# Mutating a minibinder against a Monosporascus DUF7582 protein

The target is a DUF7582 domain-containing protein from an unclassified Monosporascus.

Target sequence: MHNGTVLVAAAANTQRKNPSRTCTSKDPGHDDPIPTYNRETLLTALHNVAAYINKRGGHVTIVAVGGAVNTIYLQSRATAHDIDFFNEFMTWKESEILLNGAKNALKHDKSLQKQWFNNRTIFFIPRDKRVMLTQEAFKQQDVMFSENGLTMLAAPWKYAFCCKVCRIAGESIHSARPYDLDDAVQYLYRYQYSLRWTSSNGTVIAQVNQKYRLLFKVTYDVIV

Starting design: MSREERLVDAVLSYFENGGLPTDEQVDKAVENIKKKFPKVKPEGLRAVFIALREYVRRMQEEAQ

Folding the sequences together gives this model.
């Protein structure tokens, strides 16, 4: 199915003024000083979205990209600017109730900006790629939030890593941020099990382990 | 394969076979990649190479 219907409905609900990046790991809303939200604030807001949807008999699954993955799931950053999401298999009705839930969360926490919850990424990724990424995220099954009404999966680690590398290397329309390198390394840690950095001749490349987080900290902090 | 994936694959290829590129090899690699990806910012790509080298070095030390 090649149909722009979900795009039109989602764009109408998420405000057309906020086009997403091709890699979508960049923090959106860079026009003004952008508030950031810690893990507790984001989880409370997500709880309110889940409760809103559940009260109406629904359940929506989304795929999250960007700093929210690092703040909520990996806990490698203290804060994130927003939750940027997609799911190419979401119905128009599911998209509507989800975005209404995000608007409702603003009533519960006035510190949240209007765009704290957005799907701007869909404007920068071809639909075929978004379908594939959604399928990969569902297969990857990194559940970063789950309550009645809402499930949130982390985006595919290779995609997240590629987005950060391209931003750092200047191959993105979005400017690099100070945390992009750390974010990229954290995504690489998760992706390594899939990379198989061994050559066809059996050369072993470093494997994923919990010390990756400590190694990165040691590299960039005083402990090195 | 997208242009983004090709850039990342090009970078990762310098770490295949367990090799750890020297600073000179990193500079050469950045130069070579910029020929194929002219919009690349050399200092940003260099930072990626250095971070990856530290990561690979650490993982190899722990595997050995």
């Amino acid at each position: 199915m090649h149909n722009g219907t979900v795009l039109v409905a989602a764009a109408a609900n998420t405000q057309r003024k906020n086009p997403s990046r091709t890699c979508t790991s960049k923090d959106p809303g860079h026009d003004d000083p952008i508030p950031t939200y810690n893990r507790e604030t984001l989880l409370t807001a997500l709880h309110n979205v889940a409760a809103y949807i559940n009260k109406r008999g629904g359940h929506v699954t989304i795929v999250a990209v960007g700093g929210a993955v690092n703040t909520i799931y990996l806990q490698s950053r203290a804060t994130a600017h927003d939750i940027d999401f997609f799911n190419e298999f979401m119905t128009w009705k599911e998209s509507e109730i989800l975005l209404n839930g995000a608007k409702n969360a603003l009533k519960h926490d006035k510190s949240l900006q209007k765009q704290w919850f957005n799907n701007r990424t869909i404007f920068f990724i071809p639909r075929d790629k978004r379908v594939m990424l959604t399928q990969e995220a569902f297969k990857q099954q990194d559940v970063m939030f789950s309550e009645n009404g809402l499930t949130m999966l982390a985006a595919p680690w290779k995609y997240a890593f590629c987005c950060k590398v391209c931003r750092i290397a200047g191959e993105s329309i979005h400017s690099a941020r100070p945390y992009d390198l750390d974010d990229a390394v954290q995504y690489l840690y998760r992706y390594q099990y899939s990379l198989r950095w061994t050559s066809s001749n059996g050369t072993v490349i470093a494997q994923v382990n919990q010390k990756y987080r400590l190694l990165f900290k040691v590299t960039y902090d005083v402990i090195v | 394969m997208s242009r983004e994936e090709r850039l990342v694959d090009a970078v990762l290829s310098y770490f295949e076979n367990g090799g750890l590129p020297t600073d000179e090899q990193v500079d050469k690699a950045v130069e070579n990649i910029k020929k194929k990806f002219p919009k690349v910012k050399p200092e940003g790509l260099r930072a990626v190479f250095i971070a990856l080298r530290e990561y690979v070095r650490r993982m190899q030390e722990e595997a050995q």

The starting design, a 64-residue minibinder, has no well-defined position on the target. Every structure and outcome here is computed, and none is measured. Mutations always refer to the binder, and each variant is built from and compared with the best design so far.

## 1. N17K, K41D

The loop mutations N17K and K41D are predicted to be tolerated, with about no change. Adding one charge and reversing another leaves the binder still without a reliable placement, so the starting design stays.

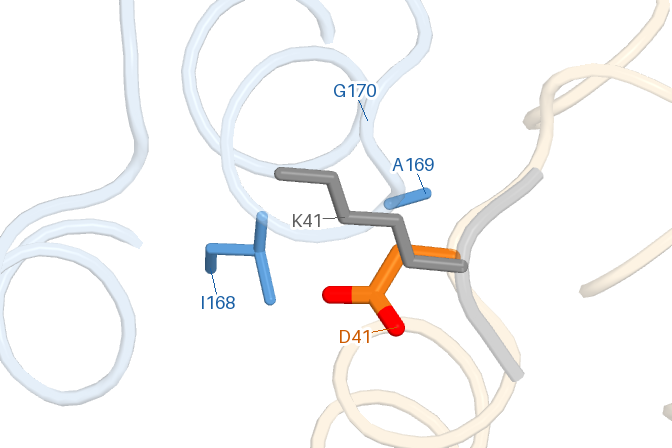
K41D near target I168, A169 and G170, with the old binder laid onto the new pose (old side chain gray, new orange, target residues blue). Here and below, any dashes link polar atoms that lie close in one sampled model; the text follows the consensus of the predictions, so the two can differ.

## 2. V56A, A63R

With V56A and A63R, predicted binding is stronger, and both carry forward. The binder now settles on the target, though the mutated residues' contacts do not explain why. A56 in helix 3 makes no consistent contact, and loop residue R63 lies near target R196, a normally repulsive pairing.

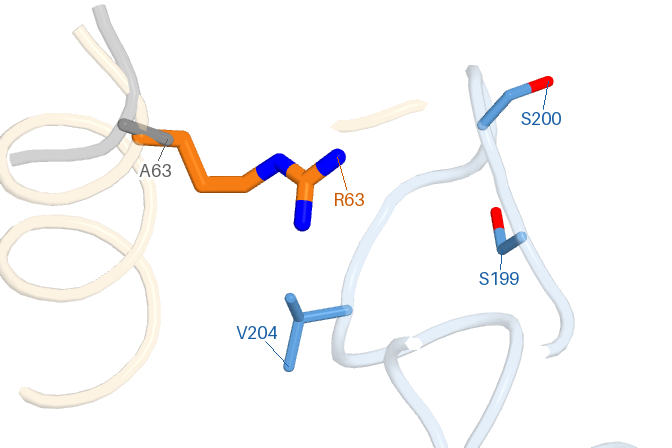
A63R with target S199, S200 and V204.

## 3. N17Y, L45F, A51F

Together, N17Y, L45F and A51F are predicted to be severely damaging. In helix 3 of the best design so far, L45 grazes target I168 and A169, and A51 rests against target L181; N17 has no regular partner. The variant cannot be placed reliably, perhaps because aromatic rings crowd this helix face.

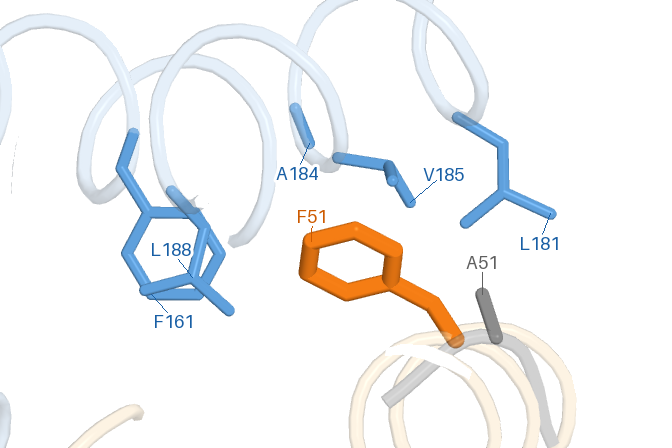
A51F overlaid on the earlier pose, with target F161, L181, V185 and L188.

## 4. L12A, L52E, R63S

Predicted binding is weaker with L12A, L52E and R63S. Beforehand, L52 in helix 3 leans on target F161, which L12 in helix 1 also brushes. Afterward, the placement is uncertain. Shrinking one leucine and putting a charge beside that aromatic ring may outweigh any relief from removing R63 near target R196.

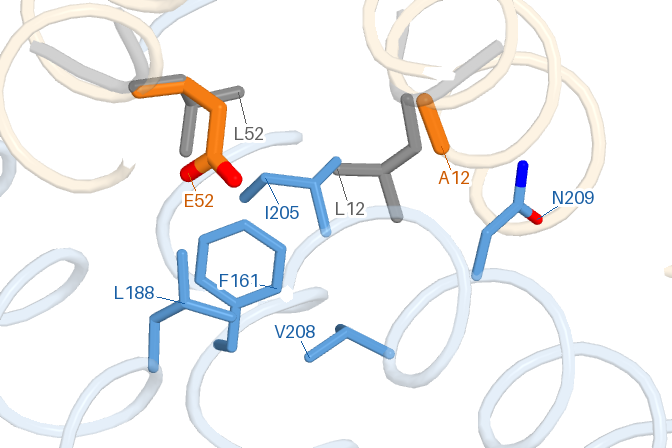
L52E and L12A overlaid on the earlier pose, with target F161, L188 and V208.

## 5. G44S, L52M

G44S and L52M, both in helix 3, weaken predicted binding. G44 skims target I168 and L52 meets target F161, but the variant has no dependable pose. Serine may need more room than glycine, or flexible methionine may fit the ring less well than branched leucine.

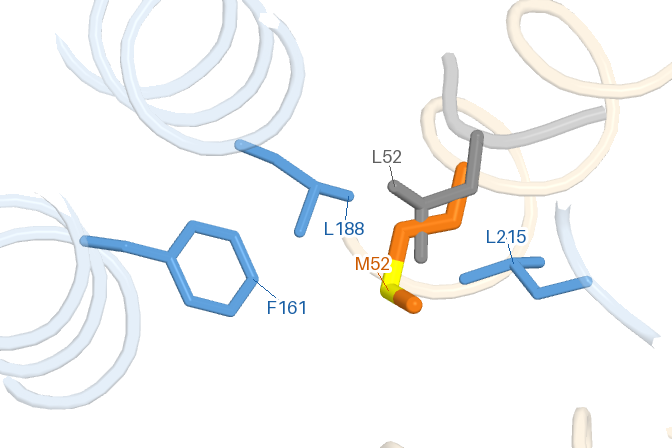
L52M with target F161, L188 and L215.

## 6. V8L, L12Y, K41M

The variant carrying V8L, L12Y and K41M has much weaker predicted binding. Before mutation, V8 in helix 1 nestles against target C162 and V165, and L12 lightly meets target F161. Loop residue K41 contacts target G170 and shares a backbone hydrogen bond with target A169. The defined pose disappears, possibly because the larger helix 1 side chains do not fit.

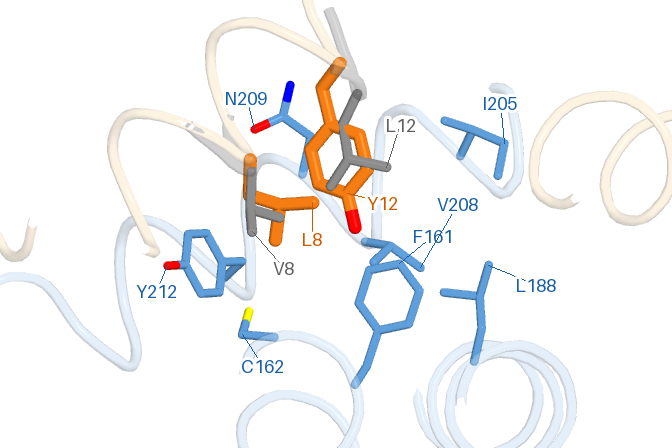
L12Y and V8L overlaid on the earlier pose, with target F161, C162 and Y212.

## 7. N32D, M59R, Q64R

N32D, M59R and Q64R are predicted to be advantageous, and all are kept. In helix 3, M59 lies against target Y189, whereas R59 contacts and hydrogen-bonds to target Q192, despite the nearby positive charge of target R196. The pose shifts, and binder Y55 also gains a hydrogen bond to Q192. These polar contacts may explain the gain, as positions 32 and 64 stay without steady partners.

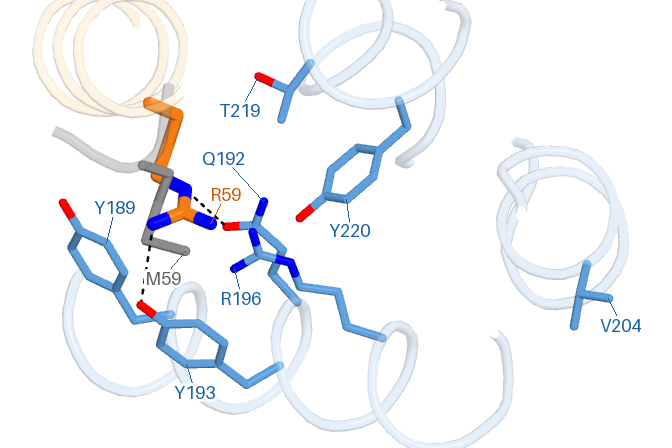
M59R with target Y189, Q192 and R196.

## 8. S2E, K39Q, V40G

Combining S2E, K39Q and V40G is predicted to be highly damaging. Among these loop residues, S2 grazes target K129, K39 skims target G170 and E171, and V40 sits against E171 with a backbone hydrogen bond. The variant loses its clear placement. Glycine may loosen the loop, and glutamine removes a positive charge near that glutamate.

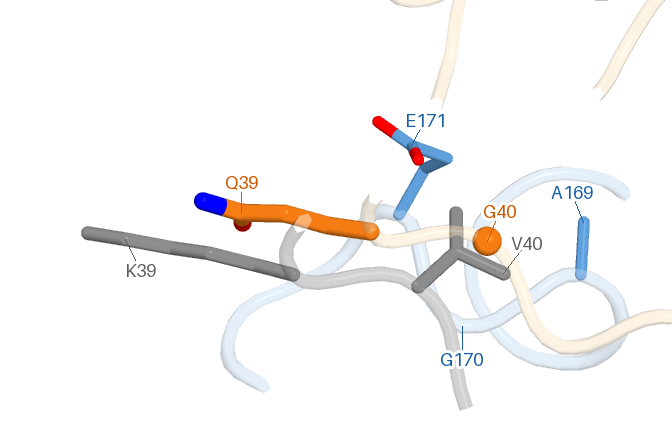
V40G and K39Q with target A169, G170 and E171.

## 9. L7V, F15V, A51K

L7V, F15V and A51K make predicted binding far weaker. In helix 1, L7 reaches target E171 and F15 reaches target L215, while A51 in helix 3 faces target L181. No reliable pose remains. The valines may fall short, and lysine seems a poor partner for a hydrophobic leucine.

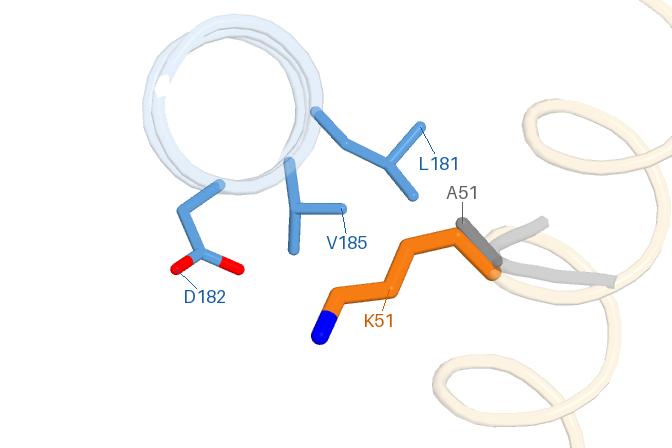
A51K overlaid on the earlier pose, with target L181, D182 and V185.

## 10. F15Y, K41R

F15Y with K41R is predicted to be damaging. The binder adopts a different pose, with residue 15 moving from target L215 to L188. Residue 41 keeps its backbone bond to target A169 and now rests there instead of on G170. The added tyrosine hydroxyl may suit the nonpolar L215 site poorly.

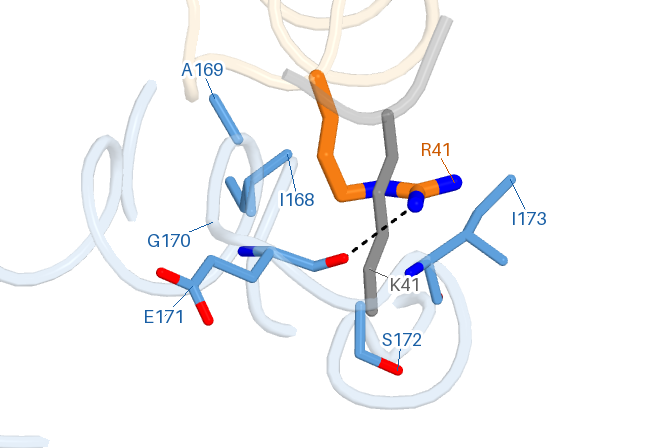
K41R with target residues I168 through I173.

## 11. V11I, V26I, R59M

V11I, V26I and R59M give weaker predicted binding. Methionine gives up the hydrogen bond to target Q192 and retains only a glancing contact, a plausible cause. In the shifted pose, I11 newly brushes target V165 and binder Y55 gains target V185, apparently without compensating. Position 26 in helix 2 stays out of steady contact.

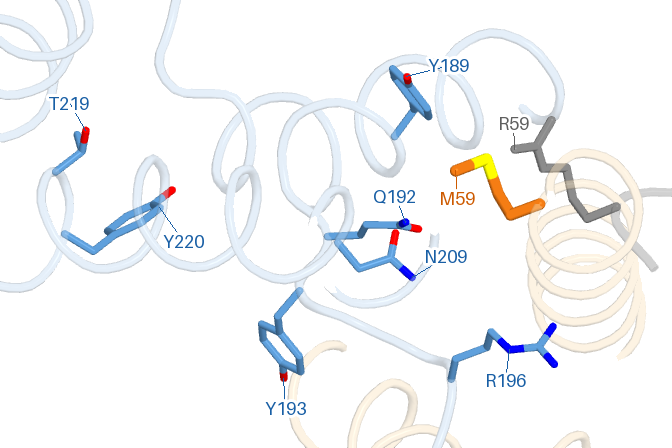
R59M with target Y189, Q192 and R196.

## 12. F37K, K41S, Y55A

The set F37K, K41S and Y55A is predicted to be damaging. Y55 in helix 3 spans target L188, Y189 and F216 and hydrogen-bonds to Q192; alanine keeps only Y189, so the missing ring is a likely cost. Residue 37 still grazes target E171, while S41 holds the backbone bond to target A169 but loses G170. A shift brings binder L7 onto target C166.

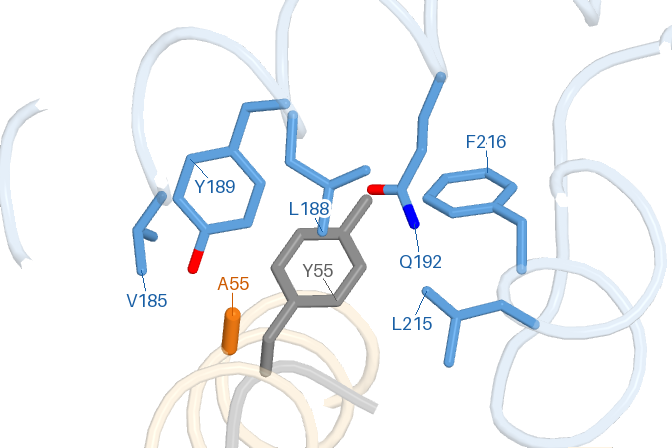
Y55A with target L188, Y189, Q192 and F216.

## 13. L7R, A51G

Under L7R and A51G, predicted binding is much weaker. L7 against target E171 and A51 against target L181 give way to an uncertain pose. Although arginine could pair with glutamate, leucine's shape may matter more. Glycine also removes a contacting methyl group and tends to destabilize helices.

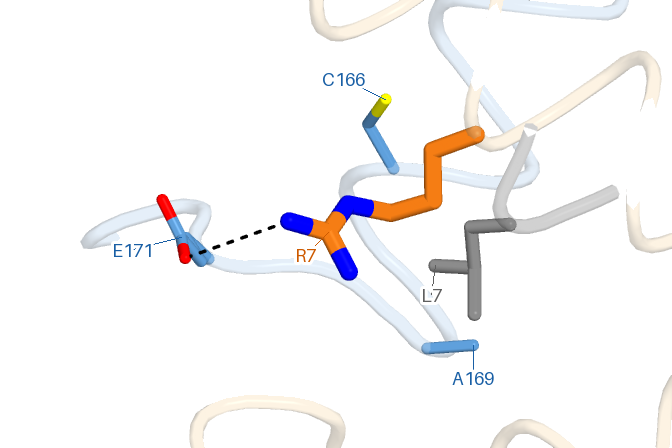
L7R with target C166, A169 and E171.

## 14. K36I, E61K

K36I and E61K are predicted to be strongly advantageous, and both join the best design so far. Neither position, in helices 2 and 3 respectively, steadily touches the target before or after. The pose shifts and binder R59 comes away from target Q192. The contacts leave the gain unexplained; an effect on the binder's own fold or charge is possible.

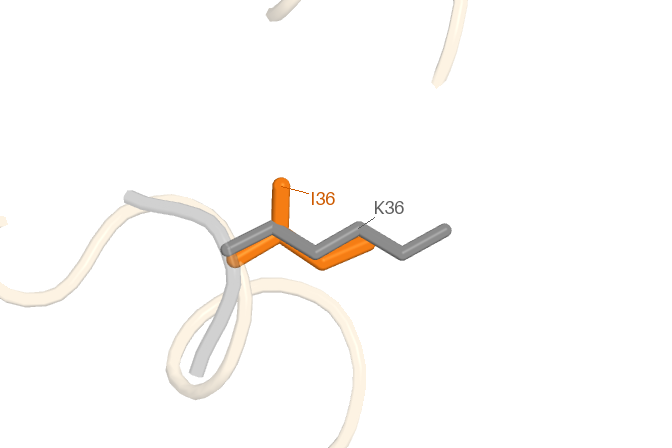
K36I, with no target residue close enough to draw.

## 15. E5S, F15N, R64K

Predicted binding is far weaker with E5S, F15N and R64K. Beforehand, E5 in helix 1 brushes target K158 and C162, F15 covers target L215, and R64 has no regular partner. The variant has no clear placement, perhaps because small, polar asparagine cannot replace the ring and serine removes a negative charge near K158.

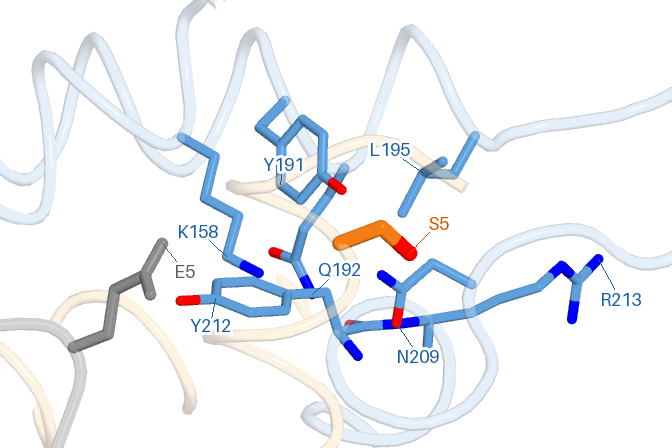
E5S overlaid on the earlier pose, with target K158, Y191 and Y212.

## 16. K39R, R59M, Q60N

K39R, R59M and Q60N are predicted to be very damaging. Residue 39 keeps its light contacts with target A169, G170 and E171, and residue 60 remains unengaged. Residue 59 trades proximity to target R196 for contact with Y189. That looks harmless locally, but the pose shifts and binder D9 loses its salt bridge to target K211, which may contribute to the drop.

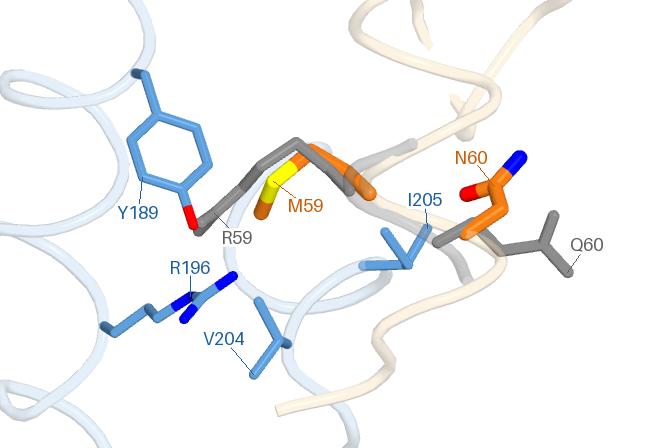
R59M and Q60N near target Y189, R196 and V204, with the old binder laid onto the new pose.

## The final design

Variant 14 is the overall best, with far stronger predicted binding than the start and a confidently modelled interface. It carries N32D, K36I, V56A, M59R, E61K, A63R and Q64R.

Final sequence: MSREERLVDAVLSYFENGGLPTDEQVDKAVEDIKKIFPKVKPEGLRAVFIALREYARRRQKERR

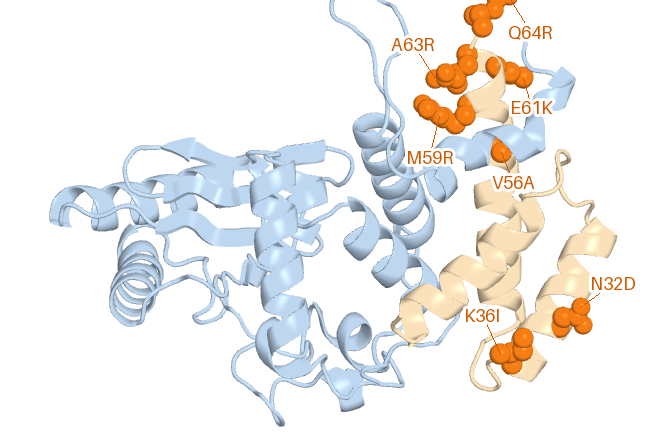
The final complex, with the target pale blue, the binder pale orange and side chains that differ from the start as orange spheres.

## What this target wants

The predictions favor two largely nonpolar helix faces and a loop held by backbone hydrogen bonds. Every variant combines mutations, so preferences at single positions are inferences.

On binder helix 1, they favor aliphatic L7 against target C166 and E171, compact V8 against target F161, C162 and V165, L12 against target Y212, and the nonpolar ring of F15 against target L215. Salt bridges join binder R3 to target E171 and binder D9 to target K211.

In the binder loop, V40 and K41 bond through their backbones to target E171 and A169. On helix 3, the predictions favor aliphatic L45 and V48 around target V165, I168 and A169, small A51 facing target L181, and L52 on target F161. Binder Y55 supplies a ring for target V185, L188, Y189 and F216, plus a hydrogen bond to Q192. Designs with arginine at binder position 59 consistently fare better than those they are compared with that have methionine, although its bond to target Q192 does not persist. Binder I36 and K61 are favored as a pair without steady target contact.

The predictions disfavor variants that resize the helix 1 hydrophobic residues, replace A51 with something bulky, charged or smaller, put charge at position 52, or strip the side chains from V40 or Y55.